The target is a bacterial NAD-dependent protein deacetylase from Pseudomonadota. The site considered here consists mostly of loops, with a few residues contributed by helices, and the binder is an 84-residue minibinder.

Target sequence: MISSVLEEFVDRHQRLFVLTGAGCSTNSGIPDYRDADGNWKRTQPMTFQAFMGSDATRRRYWARSLLGWRRFGSAQPNDAHRALARLQQIGKCEALLTQNVDGLHDAAGHTGVIDLHGRLDQVRCMGCERRIPRDEFQHEMGLRNPGWLLLDAKAAPDGDADLESDYFAAFDVPPCAQCGGILKPDVVFFGETVPRERVETAMAHLAKADAMLVVGSSLMVYSGYRFAQTAARGGLPIAAINLGRTRADEQLAFKIEQRCEDALAFLL

Starting binder sequence: SEEEEIRDLLGDKFLKQFTVLAMYIIFEDGDVTVYAFQVEDVDGNYQLWEVEVDGDEYLYTMFDEEAGQYVQLPDDYVAEIFPH

Structure prediction before any mutation:
Amino acid sequence: MISSVLEEFVDRHQRLFVLTGAGCSTNSGIPDYRDADGNWKRTQPMTFQAFMGSDATRRRYWARSLLGWRRFGSAQPNDAHRALARLQQIGKCEALLTQNVDGLHDAAGHTGVIDLHGRLDQVRCMGCERRIPRDEFQHEMGLRNPGWLLLDAKAAPDGDADLESDYFAAFDVPPCAQCGGILKPDVVFFGETVPRERVETAMAHLAKADAMLVVGSSLMVYSGYRFAQTAARGGLPIAAINLGRTRADEQLAFKIEQRCEDALAFLL
Amino acid sequence: SEEEEIRDLLGDKFLKQFTVLAMYIIFEDGDVTVYAFQVEDVDGNYQLWEVEVDGDEYLYTMFDEEAGQYVQLPDDYVAEIFPH
């Protein structure tokens, strides 16, 4: 009974443009990455410009990431991811655009996912654009820094630039094997723009869609909201599954205030 | 100037409470510009803000560590603190 309006919405339409956010992955064991490595609240957040501008900053980042990655690699898709993969299998999904960086739609069998903000499970060369699986890079970093995996991340210096520089000075960051360039996580950092081709690809799919479905996103930031704005201006009906307010609430045909897994269970 | 732009976007009340460590333009398309700010409060804690400017309309969002995403603050706080 509760999902009957959503079920009718899915039945009525042929080419849904689906946008997902953090609410789609809440039951998949994704930890808060900023607190996973100790006292992140008192450390300057990583920016794109700082990462690209300093070897010392990159050494600190990758050393901490080497320790932290052990927790992120075990996340599994949930029933919301599986339900949305099923939506594609029945031919109703024009595109899936995700704000998440966890790769869990792919892990659930969804193909052609547009990762708006990129992927934590990939490393990108900033010189030649080559991509390397994060697990492969994790392994190489471990080989080059054999004692580092035995360290407690909370014991490392935090917030004191002189102590941090000395502590991380010995960490060996592998360069890109192809061009020697800087390797960065394939995610959009603070201060970094979303690659234009991702937006253009998603907009082309939105232009073919006959409805939009927002799953687990408040749409507060423009990088995601622009798609709802464009859909509304084009007269597309928009439905949302979100616990709480979205930026697009006045533009929705309806909103389901349930956990994403529960609202989408009828697809399974 | 950058200093004048920061004051125009964030206002004197906000800047009495926070030091701006960085400002970036992270998006420009049509009438929309999105600014990203890294700021530090008086206790040494960092915050991340975005200011979206769409013509003469402004939206202020802050990264909420508990929610793991940017959130809009209550309208009365925004109206009291920010110039737009």

All structures and binding effects described here are computed, and only experiments could confirm them. Each variant makes one replacement in the reference, meaning the best design so far, and is judged against it. The starting design is the first reference, and it cannot be placed on the target with confidence.

V32A, on the binder's second strand, is predicted to bind worse. Alanine trims valine's branched side chain to a methyl group, but neither design has a reliable position on the target, so no lost contact can be blamed.

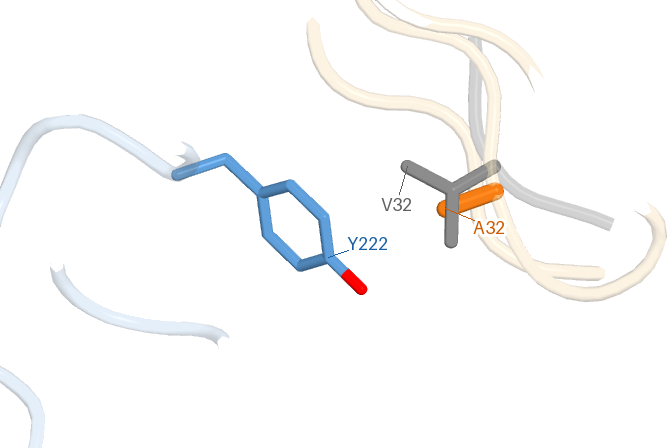
V32A is shown with the old side chain in gray, the new one in orange and target Tyr222 in blue. Here and below, any dashes link polar atoms that lie close in one sampled model; the text follows the consensus of the predictions, so the two can differ.

D29V, on the first strand, is computed to be unfavorable. A negative charge gives way to a hydrophobic side chain. The binding mode stays uncertain, which leaves the cause open.

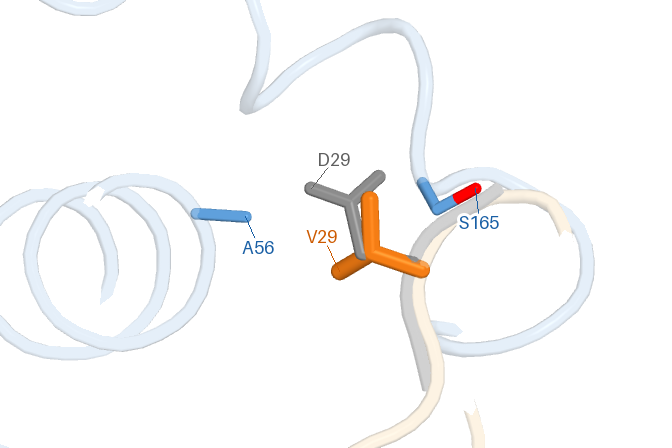
D29V is shown with target Ala56 and Ser165, the old binder laid onto the new pose.

With D43F, in a binder loop, the modelled interaction gets weaker. A large aromatic ring replaces a small acidic group without settling the binder onto the target, and there are no trustworthy contacts to interpret.

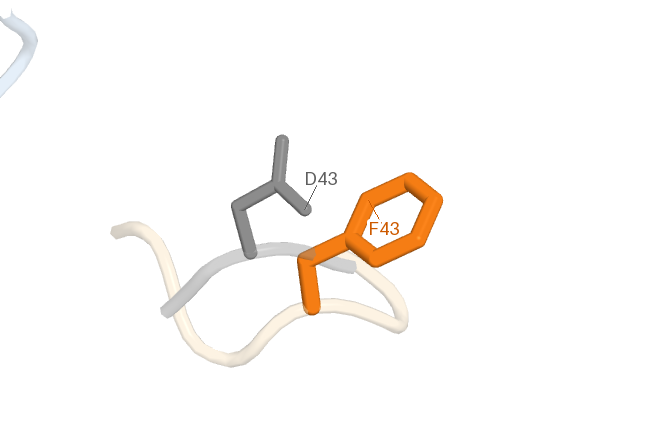
D43F is shown with no target residue close enough to be drawn.

Y46W, on the third strand, is predicted to be damaging. Tryptophan is bulkier than tyrosine and lacks its hydroxyl, but the complex is too poorly defined to say whether either difference matters.

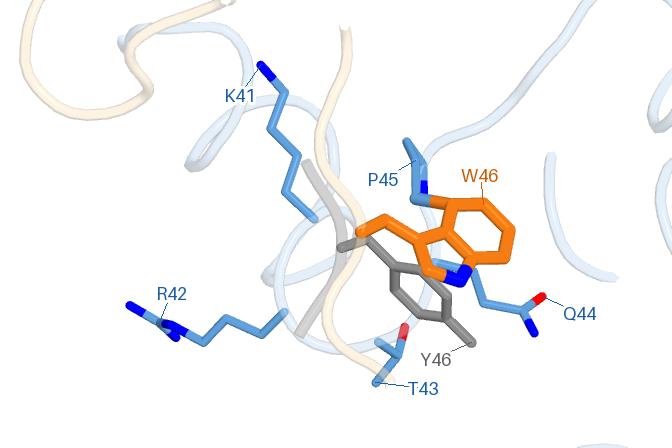
Y46W is shown with the target stretch from Lys41 to Pro45.

V71W, on the fifth strand, is predicted to be tolerated, with no real gain. The much larger side chain leaves the placement unresolved, and the starting design remains the reference.

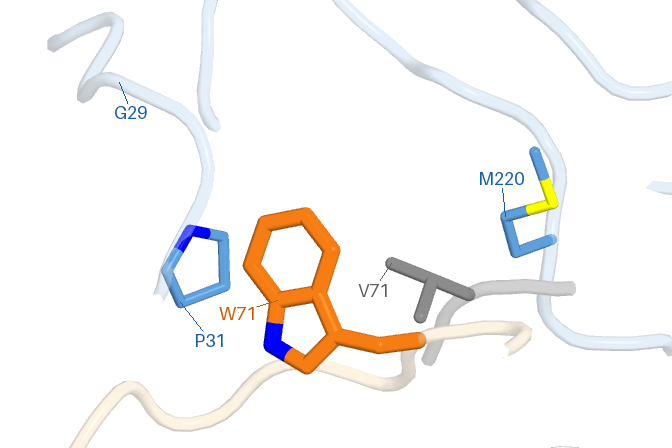
V71W is shown with target Gly29, Pro31 and Met220.

F27E, on the first strand, is predicted to bind far better. With phenylalanine here the binder had no dependable placement, and now it has one. Binder Glu27 lies against target Tyr222 and forms a salt bridge with target Arg226, both in a helical part of the site. Glutamate plausibly suits this spot because its methylene groups can rest on an aromatic ring while its carboxylate pairs with arginine's positive charge. Phenylalanine could offer only the packing. This variant becomes the reference.

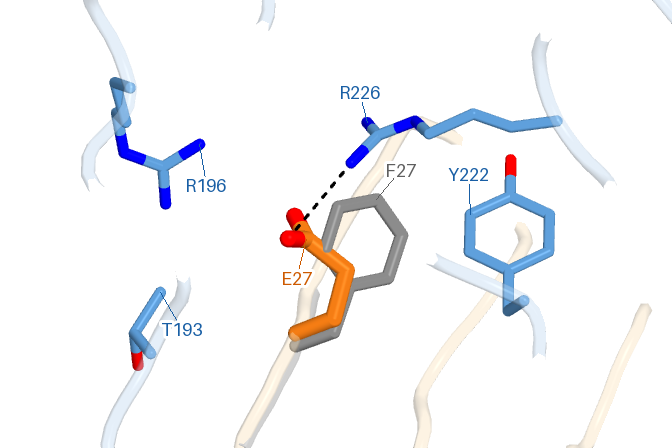
F27E is shown with target Thr193, Arg196, Tyr222 and Arg226.

I26V, one position earlier, makes the modelled interaction weaker. Binder Ile26 rests on target Gly191 and makes a backbone hydrogen bond to target Thr193. Valine keeps the glycine contact but loses the hydrogen bond, and binder Gln38 also stops packing against target Phe190. Removing a single carbon may therefore change how the binder sits along this loop.

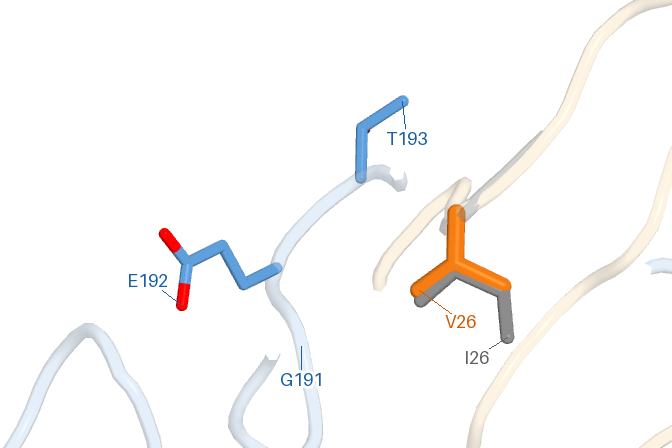
I26V is shown with target Gly191, Glu192 and Thr193.

E27G is computed to be strongly unfavorable. Glycine has no side chain to meet target Tyr222 or Arg226, and the binder's placement becomes uncertain again. Since neither a large hydrophobic residue nor the smallest residue gives a defined complex, glutamate's benefit probably comes from its own interactions, beyond simply removing phenylalanine's bulk.

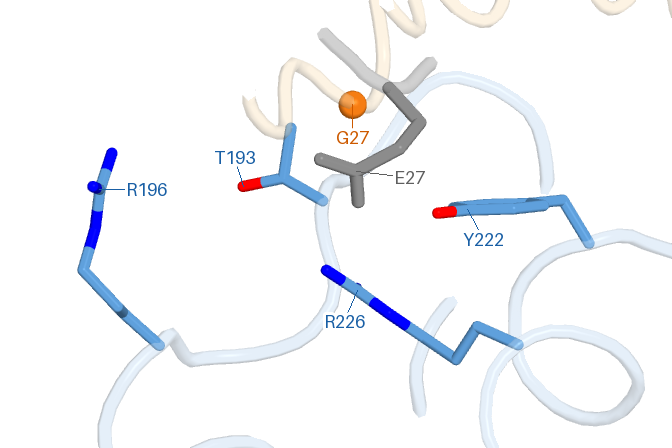
E27G is shown with target Thr193, Arg196, Tyr222 and Arg226.

The I26L variant is predicted to bind far worse. Leucine still contacts target Gly191, but the backbone hydrogen bond to target Thr193 disappears, as does the hydrogen bond from binder Gln38 to the backbone of target Pro45. Leucine has the same atoms as isoleucine and branches one carbon farther from the backbone, which suggests that shape matters here as well as size.

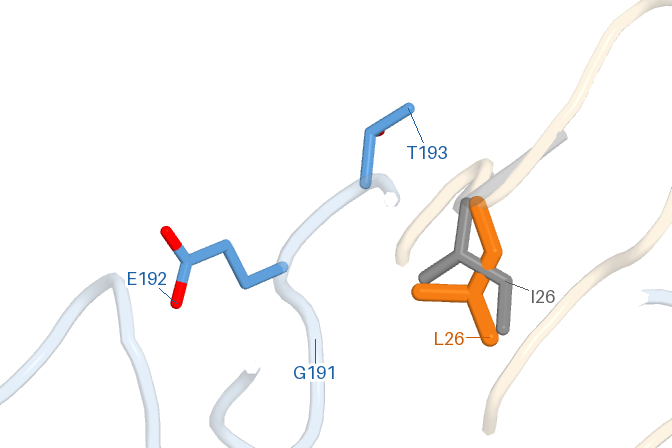
I26L is shown with target Gly191, Glu192 and Thr193.

With I26S, the modelled interaction gets much weaker. Serine retains both the contact with target Gly191 and the backbone hydrogen bond to target Thr193, so the contacts do not explain the loss. One reading that fits all three replacements is that this position needs isoleucine's combination of hydrophobic bulk and branching next to the backbone, a shape well suited to strands. Valine has less bulk, leucine branches elsewhere, and serine offers neither feature.

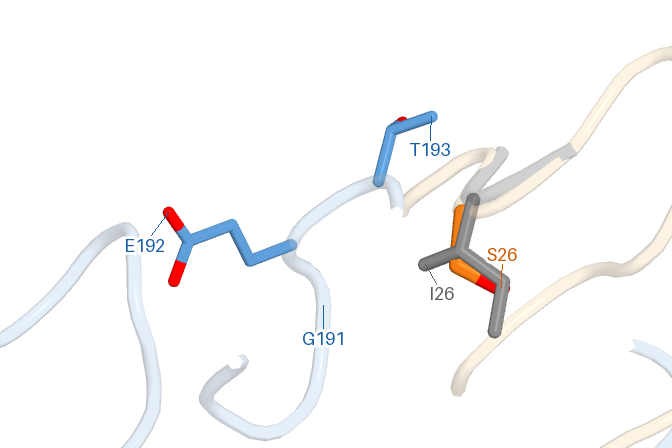
I26S is shown with target Gly191, Glu192 and Thr193.

V32W is predicted to be severely damaging. In the reference, binder Val32 sits against target Tyr222, whereas with tryptophan the complex is no longer well defined. The large ring may crowd the tyrosine. Alanine was also unfavorable here, although in the starting design, so a moderate size appears to fit best.

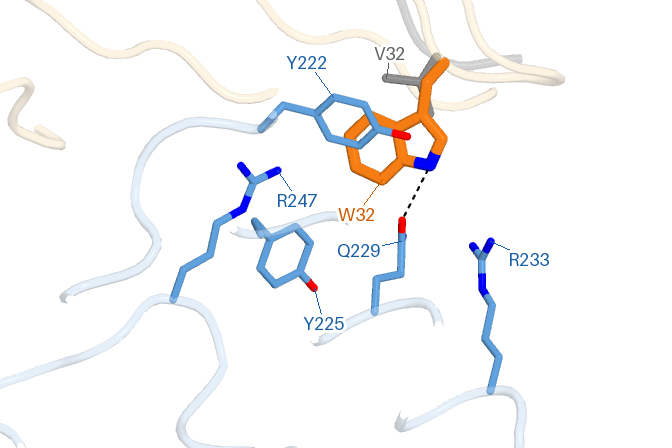
V32W is shown with target Tyr222, Tyr225, Gln229, Arg233 and Arg247.

Q38L, on the second strand, is predicted to be advantageous. Binder Gln38 made hydrogen bonds to target Gln44 and the backbone of target Pro45, while packing against target Gln44 and Phe190. Leucine gives up the hydrogen bonds and packs against all three residues, and binder Tyr24 gains a contact with target Thr47. The proline and phenylalanine rings present a nonpolar surface, and covering it is probably worth more than hydrogen bonds that water could also supply. Q38L joins F27E in the reference.

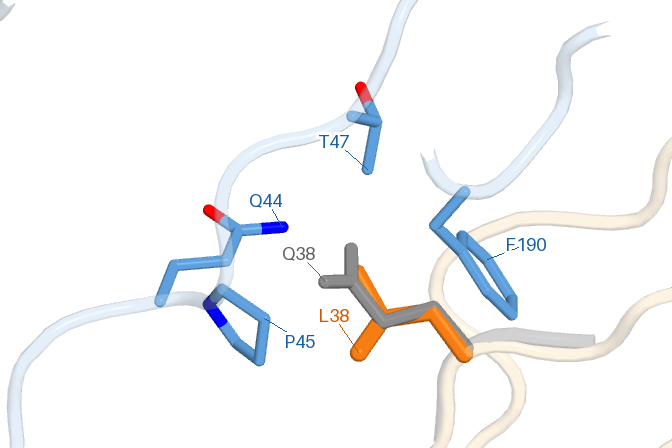
Q38L is shown with target Gln44, Pro45, Thr47 and Phe190.

E50Q, on the third strand, leaves predicted binding about the same. Both glutamate and glutamine only graze target Val221, so the charge seems to contribute little here. The reference keeps Glu50.

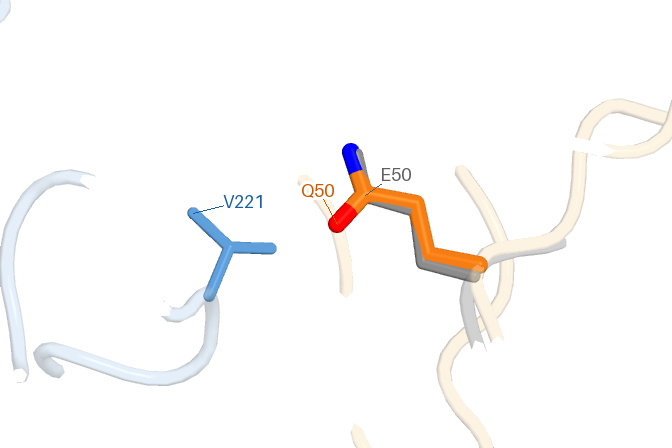
E50Q is shown with target Val221.

With T61L, on the fourth strand, the modelled interaction gets stronger. Threonine scarcely reached target Met220 and Val221, while leucine packs against both. A longer, wholly nonpolar side chain likely closes the gap to these hydrophobic loop residues. The replacement is carried forward, making the reference F27E/Q38L/T61L.

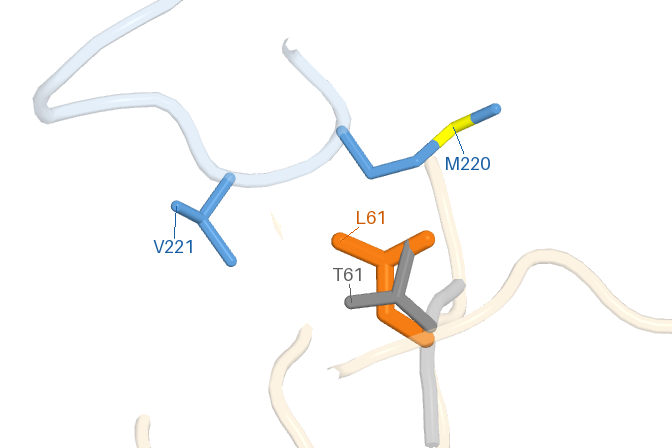
T61L is shown with target Met220 and Val221.

F37M, on the second strand, is computed to be neutral. Either side chain makes only marginal contact with target Phe190. Neighboring side chains on a strand point in opposite directions, which may be why this replacement matters less than the one at binder position 38. It is not retained.

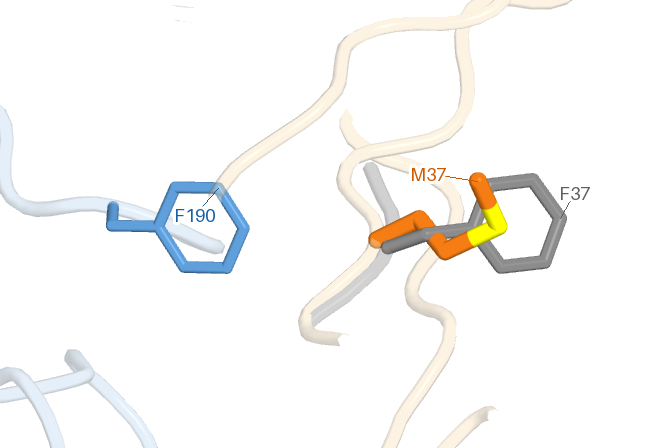
F37M is shown with target Phe190.

L61Y is predicted to bind worse. Where leucine lay against target Met220 and Val221, tyrosine merely brushes the methionine, and binder Leu59 loses its contact with target Arg247. The rigid ring probably fits this patch poorly despite its greater size. Leucine, which is favored over both threonine and tyrosine, stays.

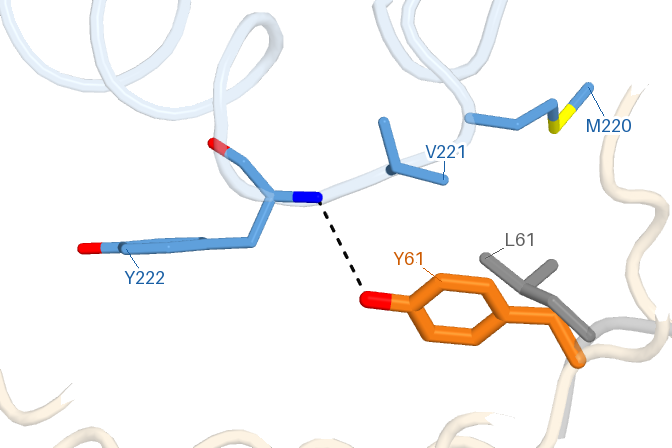
L61Y is shown with target Met220, Val221 and Tyr222.

Q69E, on the fifth strand, leaves the modelled interaction essentially unchanged. Both residues have just a glancing contact with target Ser218, and the added charge finds no partner. The reference keeps Gln69.

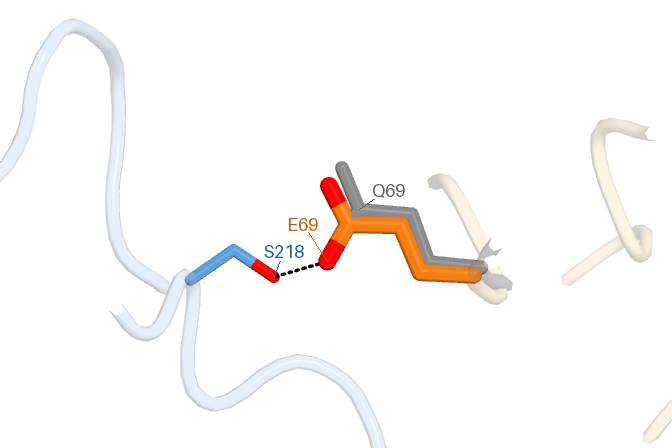
Q69E is shown with target Ser218.

The best design in the series is F27E/Q38L/T61L. It is predicted to bind far better than the starting design, and its interface is modelled with confidence.

Final binder sequence: SEEEEIRDLLGDKFLKQFTVLAMYIIEEDGDVTVYAFLVEDVDGNYQLWEVEVDGDEYLYLMFDEEAGQYVQLPDDYVAEIFPH

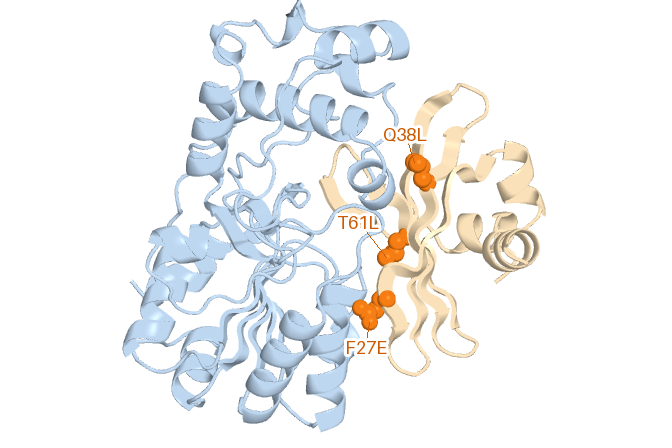
The final complex is shown with the target in pale blue, the binder in pale orange and the side chains that differ from the start as orange spheres.

The predictions favor a binder whose strands cover three parts of this target. At target Tyr222 and Arg226, they favor acidic side chains alongside compact hydrophobic ones. Binder Glu27, the source of the largest predicted gain, and Asp29 both pair with the arginine and contact the tyrosine, against which binder Val32 and Val34 also rest.

Around target Pro45, Phe190 and Gly191, the preference is for well-fitted nonpolar side chains, with leucine at binder position 38 and isoleucine at 26. Binder Tyr24, Ala36, Tyr46 and Leu48 complete this surface in the model. At target Met220 and Val221, leucine is favored at binder position 61. Binder Tyr70 also meets that valine, while binder Glu52 and Leu59 engage target Arg247 through a salt bridge and packing, respectively. These supporting roles rest mainly on the modelled structure.

The predictions argue against phenylalanine or glycine at binder position 27, even close relatives of isoleucine at 26, and bulky aromatic rings at 32 or 61. Conservative replacements at the fringe of the interface, at binder positions 37, 50 and 69, are expected to make little difference.